The site on ribonuclease VapC47 from Mycobacterium tuberculosis posed a mixed chemical problem. Its largely helical surface set aromatic and aliphatic side chains among acidic and basic ones, so an antibody Fv had to cover nonpolar patches while accommodating both charges and exposed backbone.

Target: MIYMDTSALTKLLISEPETTELRTWLTAQSGQGEDAATSTLGRVELMRVVARYGQPGQTERARYLLDGLDILPLTEPVIGLAETIGPATLRSLDAIHLAAAAQIKRELTAFVTYDHRLLSGCREVGFVTASPGAVR

Starting Fv: VH: EVQLVQSGAEVKKPGSSVKVSCKASGYTFTNNYIHWVRQAPGQGLEWIGEINPKYVLTKYNQKFKDRATLTVDKSTSTAYMELSSLRSEDTAVYYCARSLHPYGDFTLGVWGQGTLVTVSS VL: DIQMTQSPSSVSASVGDRVTITCKASQSIGDDIAWYQQKPGKSPKLLIYKVGNLASGVPSRFSDSGSGTDFTLTISSLQPEDFATYFCQQIYSLPPTFGGGTKVEIK

Modelled complex:
Amino acid sequence: MIYMDTSALTKLLISEPETTELRTWLTAQSGQGEDAATSTLGRVELMRVVARYGQPGQTERARYLLDGLDILPLTEPVIGLAETIGPATLRSLDAIHLAAAAQIKRELTAFVTYDHRLLSGCREVGFVTASPGAVR
Amino acid sequence: EVQLVQSGAEVKKPGSSVKVSCKASGYTFTNNYIHWVRQAPGQGLEWIGEINPKYVLTKYNQKFKDRATLTVDKSTSTAYMELSSLRSEDTAVYYCARSLHPYGDFTLGVWGQGTLVTVSS
Amino acid sequence: DIQMTQSPSSVSASVGDRVTITCKASQSIGDDIAWYQQKPGKSPKLLIYKVGNLASGVPSRFSDSGSGTDFTLTISSLQPEDFATYFCQQIYSLPPTFGGGTKVEIK
């Protein structure tokens, strides 16, 4: 299982420098049998990106993208975990992404994000990360 | 290697139905959409519809909405297209095709070999 | 539905010629176009998608350009295996409509 946060989802919707390499990497992971997921938070955040930056038709394209993903719920146990997961300096929305991904931690092969704070949080909790196309 | 292998050619009478199969191999079947496209003799390409195999979500071209039915069998990695109330203008080669990328992509990266459906009296 | 108007409907050319095929969308589709090659009796084959992204195994003599409504597929030096019918497709919205096709024939 691969978890994608909103920074990764946005690159699949809106062409950015990393988009081609991200799509190539995701295609390779799918060829190895990996499913992709985000959370209800990722869904909400992506639709709000469309509201701020959307071109005609991008709402339908965002829904099409989300329809291809497992959407992990924000249950009460997930919210409880988000209160304490990762470093104390982690932003609340980033903590929710980590807690949502923790629901699939036994199956999680990569957490895909381009957000530096979220990358640091992933390392602290022991998630394998990926940021295809990012400059190191 | 990703492959889509379709069922053989069919000859049908007007008013009947046809069901074309498309067996997928070489990837995780539920990760990519399967599209159906037809091509009448000497004509261009016409999109019929798509199916998301993971959730069994379908979308149809409005032209075919009342006559086409897209299904999948996950256990055999096989997609199906059924077209009912056949007419002579439904004579065409029917293709299944898989999206190039697994997410948010209408690009048809892999195509089946095509199935000729002939509708005649 | 977004209409894709493809021209010319056919072109006669010789090996080594530069061939240009155009496709016009009835509304802006950004860079969301795909190009396919179809040889007689065969299924279509993806060539290029999203302007400038060559599919695996496609020779570099194939290129495309355009944005918005006007798009061009170019074969820089036609080879014997390039005699085929070429289709554009908008990949912007459902239904993902196709152009009418361009048959490239030997002169």
């Amino acid at each position: 299982m691969i978890y994608m946060d909103t920074s990764a989802l946005t690159k699949l919707l809106i062409s950015e420098p990393e988009t081609t390499e991200l799509r190539t990497w995701l295609t390779a992971q799918s060829g190895q049998g990996e499913d992709a997921a985000t959370s209800t938070l990722g869904r909400v955040e992506l639709m709000r990106v469309v509201a701020r930056y959307g071109q005609p038709g991008q709402t339908e394209r965002a829904r099409y993208l989300l329809d291809g993903l497992d959407i992990l719920p924000l249950t009460e146990p997930v919210i409880g975990l988000a209160e304490t997961i990762g470093p104390a300096t982690l932003r609340s929305l980033d903590a929710i992404h980590l807690a949502a991904a923790a629901q699939i931690k036994r199956e999680l092969t990569a957490f895909v994000t381009y957000d530096h704070r979220l990358l640091s949080g992933c390392r602290e909790v022991g998630f394998v990360t990926a940021s295809p196309g990012a400059v190191r | 290697e990703v492959q889509l292998v379709q069922s053989g050619a069919e000859v049908k009478k007007p008013g009947s139905s046809v069901k074309v199969s498309c067996k997928a191999s070489g990837y995780t079947f539920t990760n990519n959409y399967i599209h159906w496209v037809r091509q009448a003799p000497g004509q261009g390409l016409e999109w019929i519809g798509e199916i998301n195999p993971k959730y069994v979500l379908t979308k149809y071209n409005q032209k075919f909405k009342d006559r086409a039915t897209l299904t999948v069998d996950k256990s055999t990695s096989t997609a199906y297209m059924e077209l009912s109330s056949l007419r002579s203008e439904d004579t065409a080669v029917y293709y299944c095709a898989r999206s190039l990328h697994p997410y948010g992509d209408f690009t048809l990266g892999v195509w089946g070999q095509g199935t000729l459906v002939t509708v005649s009296s | 539905d977004i209409q894709m108007t493809q021209s010319p409907s056919s072109v006669s050319a010789s090996v080594g010629d530069r061939v240009t095929i155009t496709c016009k969308a009835s509304q802006s589709i950004g860079d969301d176009i795909a190009w396919y090659q179809q040889k007689p009796g065969k299924s279509p084959k993806l060539l290029i998608y999203k302007v400038g992204n060559l599919a695996s195994g496609v020779p570099s003599r194939f290129s495309d350009s355009g944005s918005g409504t006007d798009f061009t597929l170019t074969i820089s030096s036609l080879q014997p295996e390039d005699f085929a019918t070429y289709f554009c497709q908008q990949i912007y919205s459902l239904p993902p409509t196709f152009g009418g096709g361009t048959k490239v024939e030997i002169k």

All structures and changes in binding were computational predictions, not laboratory measurements. Numbering is sequential along each chain; antibody residues are labelled VH or VL, and unlabelled residues belong to the target. Each candidate was made from and compared with the working design, the best so far.

## Candidate 1: VH p.Tyr33Lys

In CDR-H1, VH Tyr33 lay against the target's helical Tyr64. Replacing it with lysine caused a large predicted loss in binding, and the starting design was kept. The mutant could not be placed reliably, leaving its contacts unknown. A flexible lysine may have been a poor substitute for a flat surface against Tyr64.

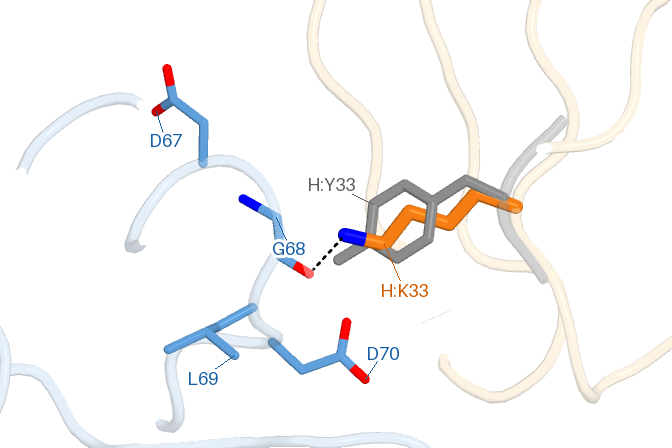
VH p.Tyr33Lys, with the old binder overlaid on the new pose, the old side chain gray, the new one orange and target Asp67 to Asp70 blue. Only one of the repeated predictions is pictured each time, with dashes for its possible hydrogen bonds; the description keeps to bonds found in a majority of the models.

## Candidate 2: VH p.Asn31His

VH Asn31, in CDR-H1, rested on Ser30 and hydrogen-bonded to it and to the Glu34 backbone. Histidine gave a large predicted gain and entered the working design. It hydrogen-bonded to Ser30 and Asp35 and packed against Ser30 and Glu34, while VL Leu94 gained contact with Glu60. The imidazole probably suited this helix-to-loop junction by combining a packing surface with polar nitrogens.

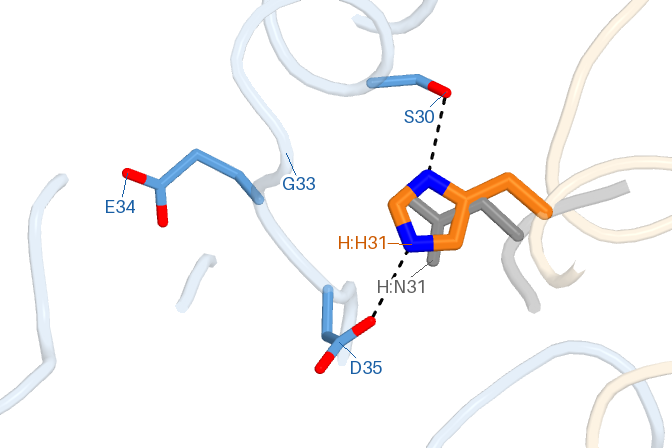
VH p.Asn31His beside target Ser30, Gly33, Glu34 and Asp35.

## Candidate 3: VL p.Leu94Val

VL Leu94, in CDR-L3, touched Glu60 and hydrogen-bonded to it through its own backbone. Shortening it to valine left predicted binding essentially unchanged, and leucine stayed. Valine contacted Tyr64 instead, and VH Lys59 gained a salt bridge to Glu60, but VH Glu50 and VH Asp105 lost hydrogen bonds to Tyr64. These shifts may have cancelled out.

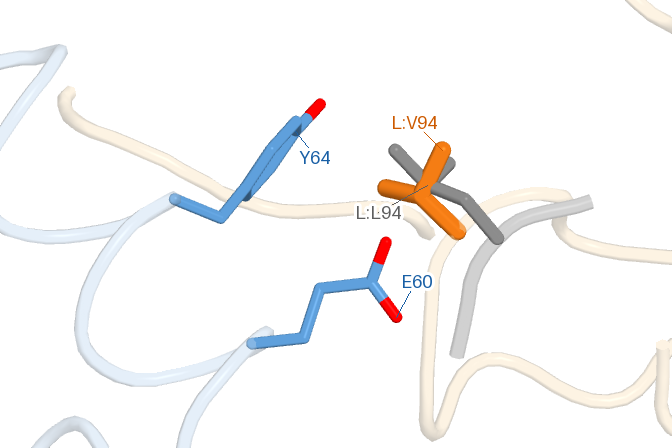
VL p.Leu94Val with target Glu60 and Tyr64.

## Candidate 4: VH p.Asp105His

The backbone of VH Asp105, in CDR-H3, hydrogen-bonded to Tyr64. Histidine was predicted to be neutral and was not retained. It only grazed Tyr64, which also lost hydrogen bonds from VH Tyr33 and VH His35. New contacts from VH Tyr103 to Ala36 and Gly68 possibly compensated.

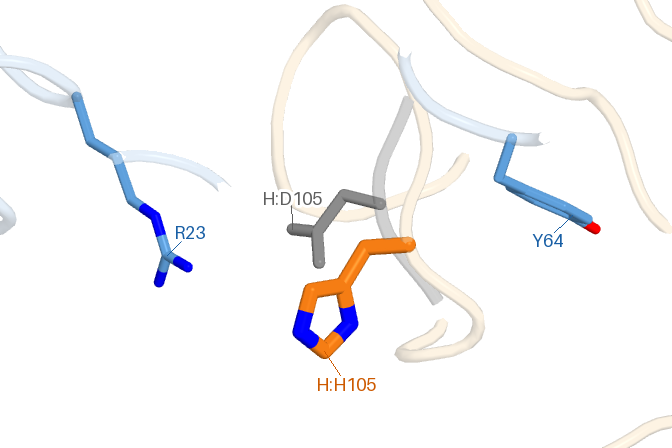
VH p.Asp105His near target Arg23 and Tyr64.

## Candidate 5: VH p.His31Lys

Lysine replaced VH His31, which had engaged Ser30, Glu34 and Asp35. A large predicted loss followed, so histidine remained. Lysine formed a salt bridge with Asp35 and bonded to the Gly33 backbone, but it left Ser30, as did VH Thr28. Pairing charges apparently could not replace a compact ring's fit against Ser30.

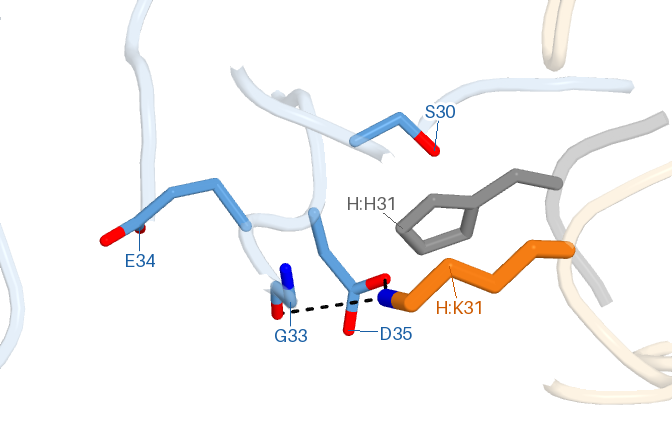
VH p.His31Lys alongside target Ser30, Gly33, Glu34 and Asp35.

## Candidate 6: VH p.Tyr33Arg

In the working design, VH Tyr33 both packed against Tyr64 and hydrogen-bonded to its backbone. Arginine produced a slight predicted gain and was carried forward. It preserved both interactions, although VH Asp105 lost its bond to Tyr64 and VL Leu94 loosened from Glu60. The flat, hydrogen-donating guanidinium may have mimicked tyrosine better than lysine could, but the contacts did not explain the gain itself.

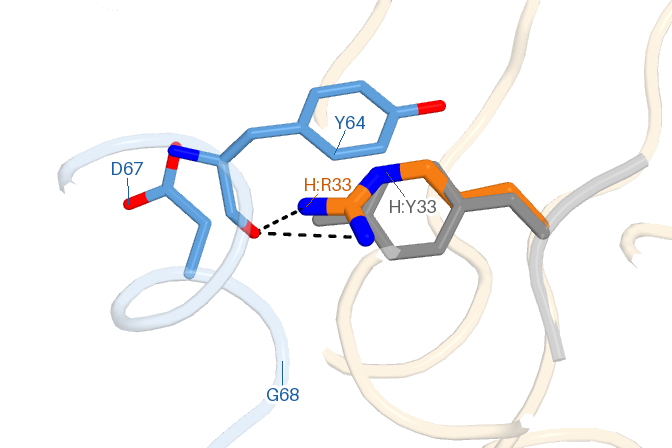
VH p.Tyr33Arg with target Tyr64, Asp67 and Gly68.

## Candidate 7: VH p.Tyr103Val

VH Tyr103, in CDR-H3, covered Ala36, Gly68 and Leu69 and hydrogen-bonded to the Glu34 backbone. Valine brought no appreciable predicted change and was set aside. It met Leu65 and Leu69, and its backbone bonded to Arg23. This nonpolar patch seemed to accept a smaller hydrophobic group in place of the ring.

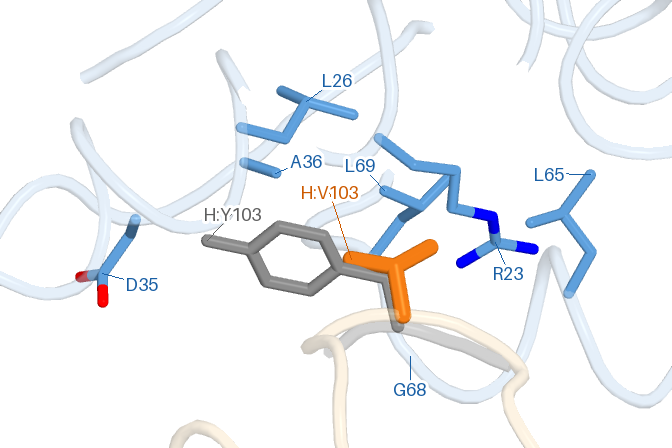
VH p.Tyr103Val among target Arg23, Ala36, Leu65, Gly68 and Leu69.

## Candidate 8: VL p.Leu94Val

With VH Arg33 present, VL Leu94 made only marginal contact with Glu60 and Tyr64. Valine in this background yielded a slight predicted gain and joined the working design. It packed against both residues, and VH Lys59 also reached Tyr64. Because the same mutation had been neutral in candidate 3, its small benefit probably depended on restoring packing that leucine no longer supplied.

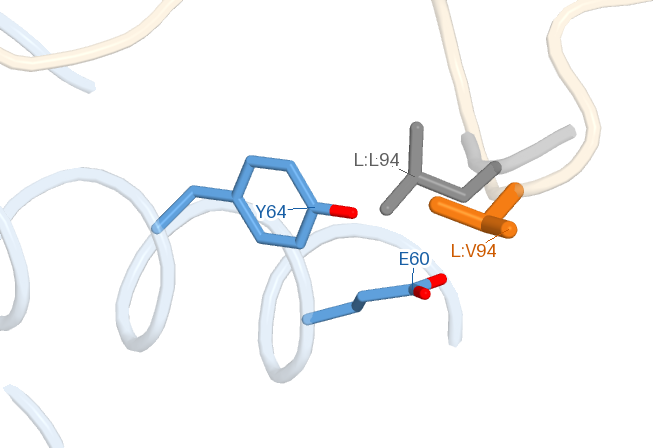
VL p.Leu94Val beside target Glu60 and Tyr64.

## Candidate 9: VL p.Asp32Gln

VL Asp32, in CDR-L1, formed a salt bridge with helical Arg61. Mutation to glutamine led to a large predicted loss and was rejected. The modelled arrangement was too uncertain to assign contacts. Removing the negative charge plausibly left Arg61 facing the nearby, similarly positive VL Lys50 without a counterion.

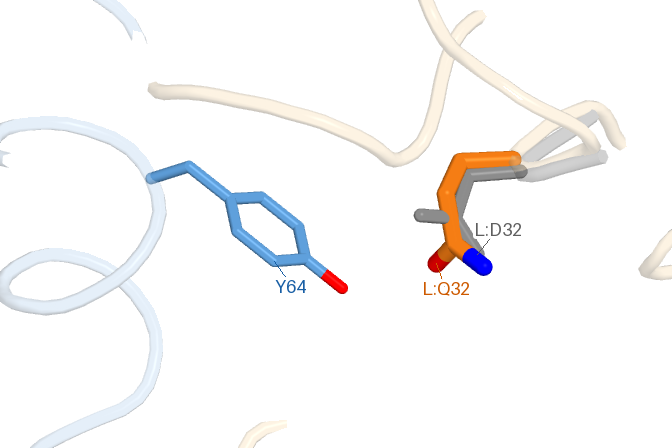
VL p.Asp32Gln and target Tyr64, with the old binder superimposed on the new pose.

## Candidate 10: VH p.Tyr103Ile

Isoleucine replaced VH Tyr103, which lay over Ala36, Gly68 and Leu69. Predicted binding held roughly level, and tyrosine was kept. Like valine earlier, isoleucine contacted Leu65 and Leu69 and bonded to Arg23 through its backbone. Contacts from VH Thr28 and VH His31 to Ser30 diminished, perhaps offsetting the new aliphatic packing.

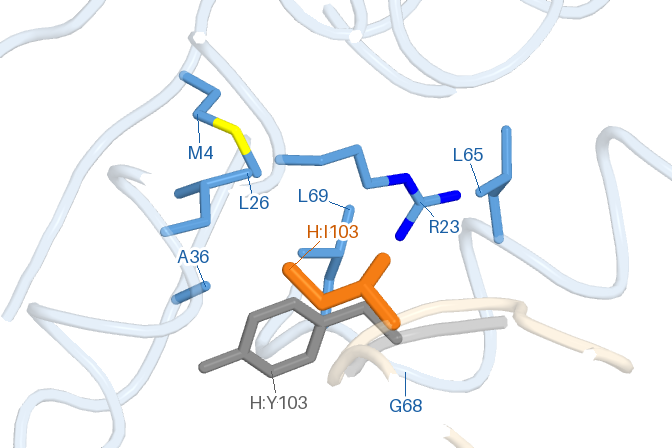
VH p.Tyr103Ile amid target Arg23, Leu26, Ala36, Leu65, Gly68 and Leu69.

## Candidate 11: VH p.Tyr103Val

VH Tyr103, still against Ala36, Gly68 and Leu69, was changed to valine, now alongside VL Val94. The prediction was again neutral, leaving the working design unaltered. Valine repeated its contacts with Arg23, Leu65 and Leu69, and VH Thr28 again lost its bond to Ser30. Nonpolar packing appeared sufficient here, with or without an aromatic ring.

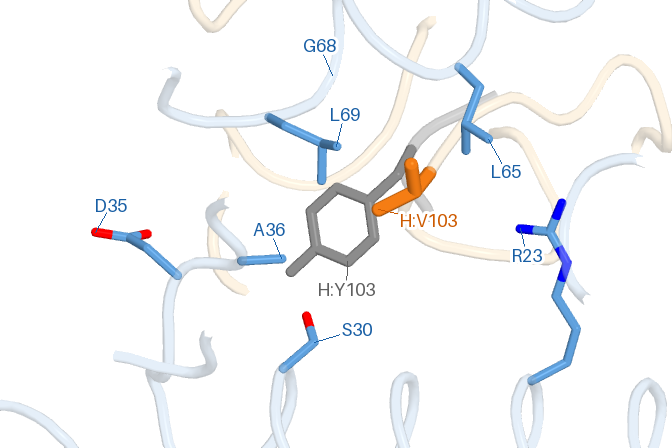
VH p.Tyr103Val with target Arg23, Ser30, Ala36, Leu65 and Leu69.

## Candidate 12: VH p.Thr28Ile

VH Thr28, in CDR-H1, hydrogen-bonded to the Ser30 backbone. Neither a gain nor a loss was predicted for isoleucine, so threonine stayed. Isoleucine rested on Gly33, while VH Tyr103 exchanged contact with Gly68 for Leu26 and Ser30. The added packing may have made up for the missing hydroxyl.

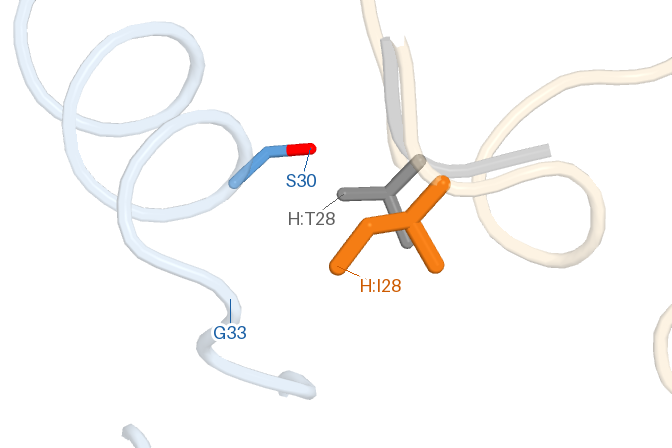
VH p.Thr28Ile near target Ser30 and Gly33.

## Candidate 13: VH p.Tyr55Lys

In CDR-H2, VH Tyr55 leaned on Asp67 and hydrogen-bonded to Asp70 and the Leu69 backbone. Lysine made little predicted difference and was not adopted. It kept the Asp67 contact and bonded to the backbones of Leu66 and Leu69. A long side chain ending in a hydrogen-bond donor seemed adequate along this acidic stretch.

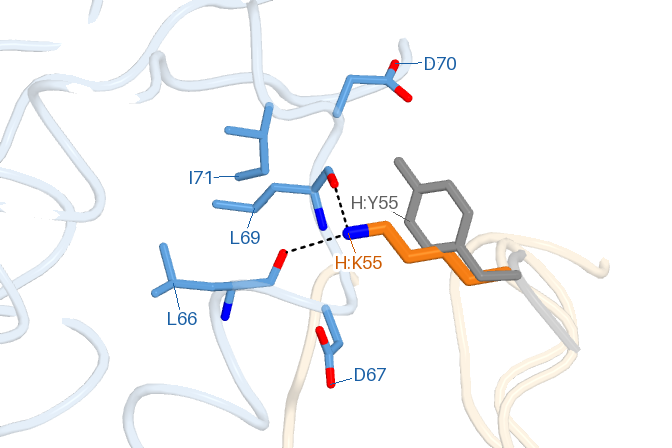
VH p.Tyr55Lys alongside target Leu66, Asp67, Leu69 and Asp70.

## Candidate 14: VH p.Arg33Phe

Phenylalanine replaced VH Arg33, which lay against Tyr64 and bonded to its backbone. The result was a predicted loss, and arginine was retained. The ring touched Tyr64, Asp67 and Gly68 but formed no hydrogen bond. VH Lys54 gained a salt bridge to Asp35 while losing its packing along Gly68 to Asp70. Together, the variants suggested that VH position 33 preferred both a flat group and a donor: tyrosine and arginine offered both, lysine and phenylalanine only one.

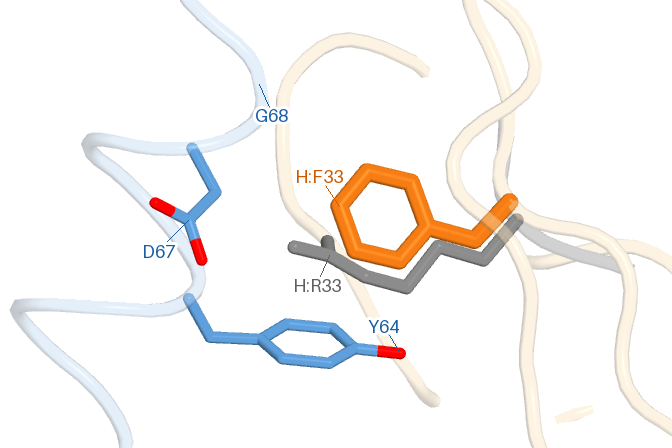
VH p.Arg33Phe beside target Tyr64, Asp67 and Gly68.

## The resulting design and the site's preferences

Candidate 8 ranked best overall, combining VH p.Asn31His, VH p.Tyr33Arg and VL p.Leu94Val. It showed a large predicted gain over the start, and its interface was modelled with confidence.

Final Fv: VH: EVQLVQSGAEVKKPGSSVKVSCKASGYTFTHNRIHWVRQAPGQGLEWIGEINPKYVLTKYNQKFKDRATLTVDKSTSTAYMELSSLRSEDTAVYYCARSLHPYGDFTLGVWGQGTLVTVSS VL: DIQMTQSPSSVSASVGDRVTITCKASQSIGDDIAWYQQKPGKSPKLLIYKVGNLASGVPSRFSDSGSGTDFTLTISSLQPEDFATYFCQQIYSVPPTFGGGTKVEIK

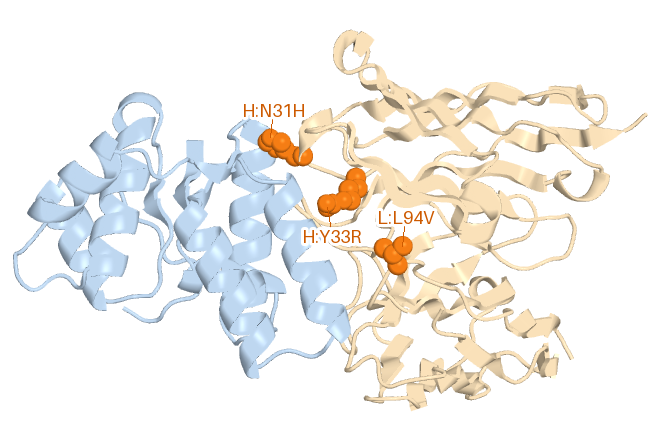
The whole final complex, with the target pale blue, the binder pale orange and side chains that differ from the start as orange spheres.

The predictions favored histidine at VH 31, spanning Ser30 and Asp35; a flat hydrogen-bond donor at VH 33 against Tyr64, with arginine slightly ahead of tyrosine; and acidic aspartate at VL 32, opposite Arg61. Valine at VL 94 helped slightly once VH Arg33 was present. VH Glu50 and VH Phe106 also surrounded Tyr64, and VH Lys54 paired with Asp70, although these positions were not varied.

Elsewhere there was latitude: VH 103 accepted tyrosine, valine or isoleucine, VH 55 tyrosine or lysine, VH 28 threonine or isoleucine, and VH 105 aspartate or histidine. The predictions argued against lysine at VH 31 or VH 33, a ring without a donor at VH 33, and removal of the negative charge facing Arg61.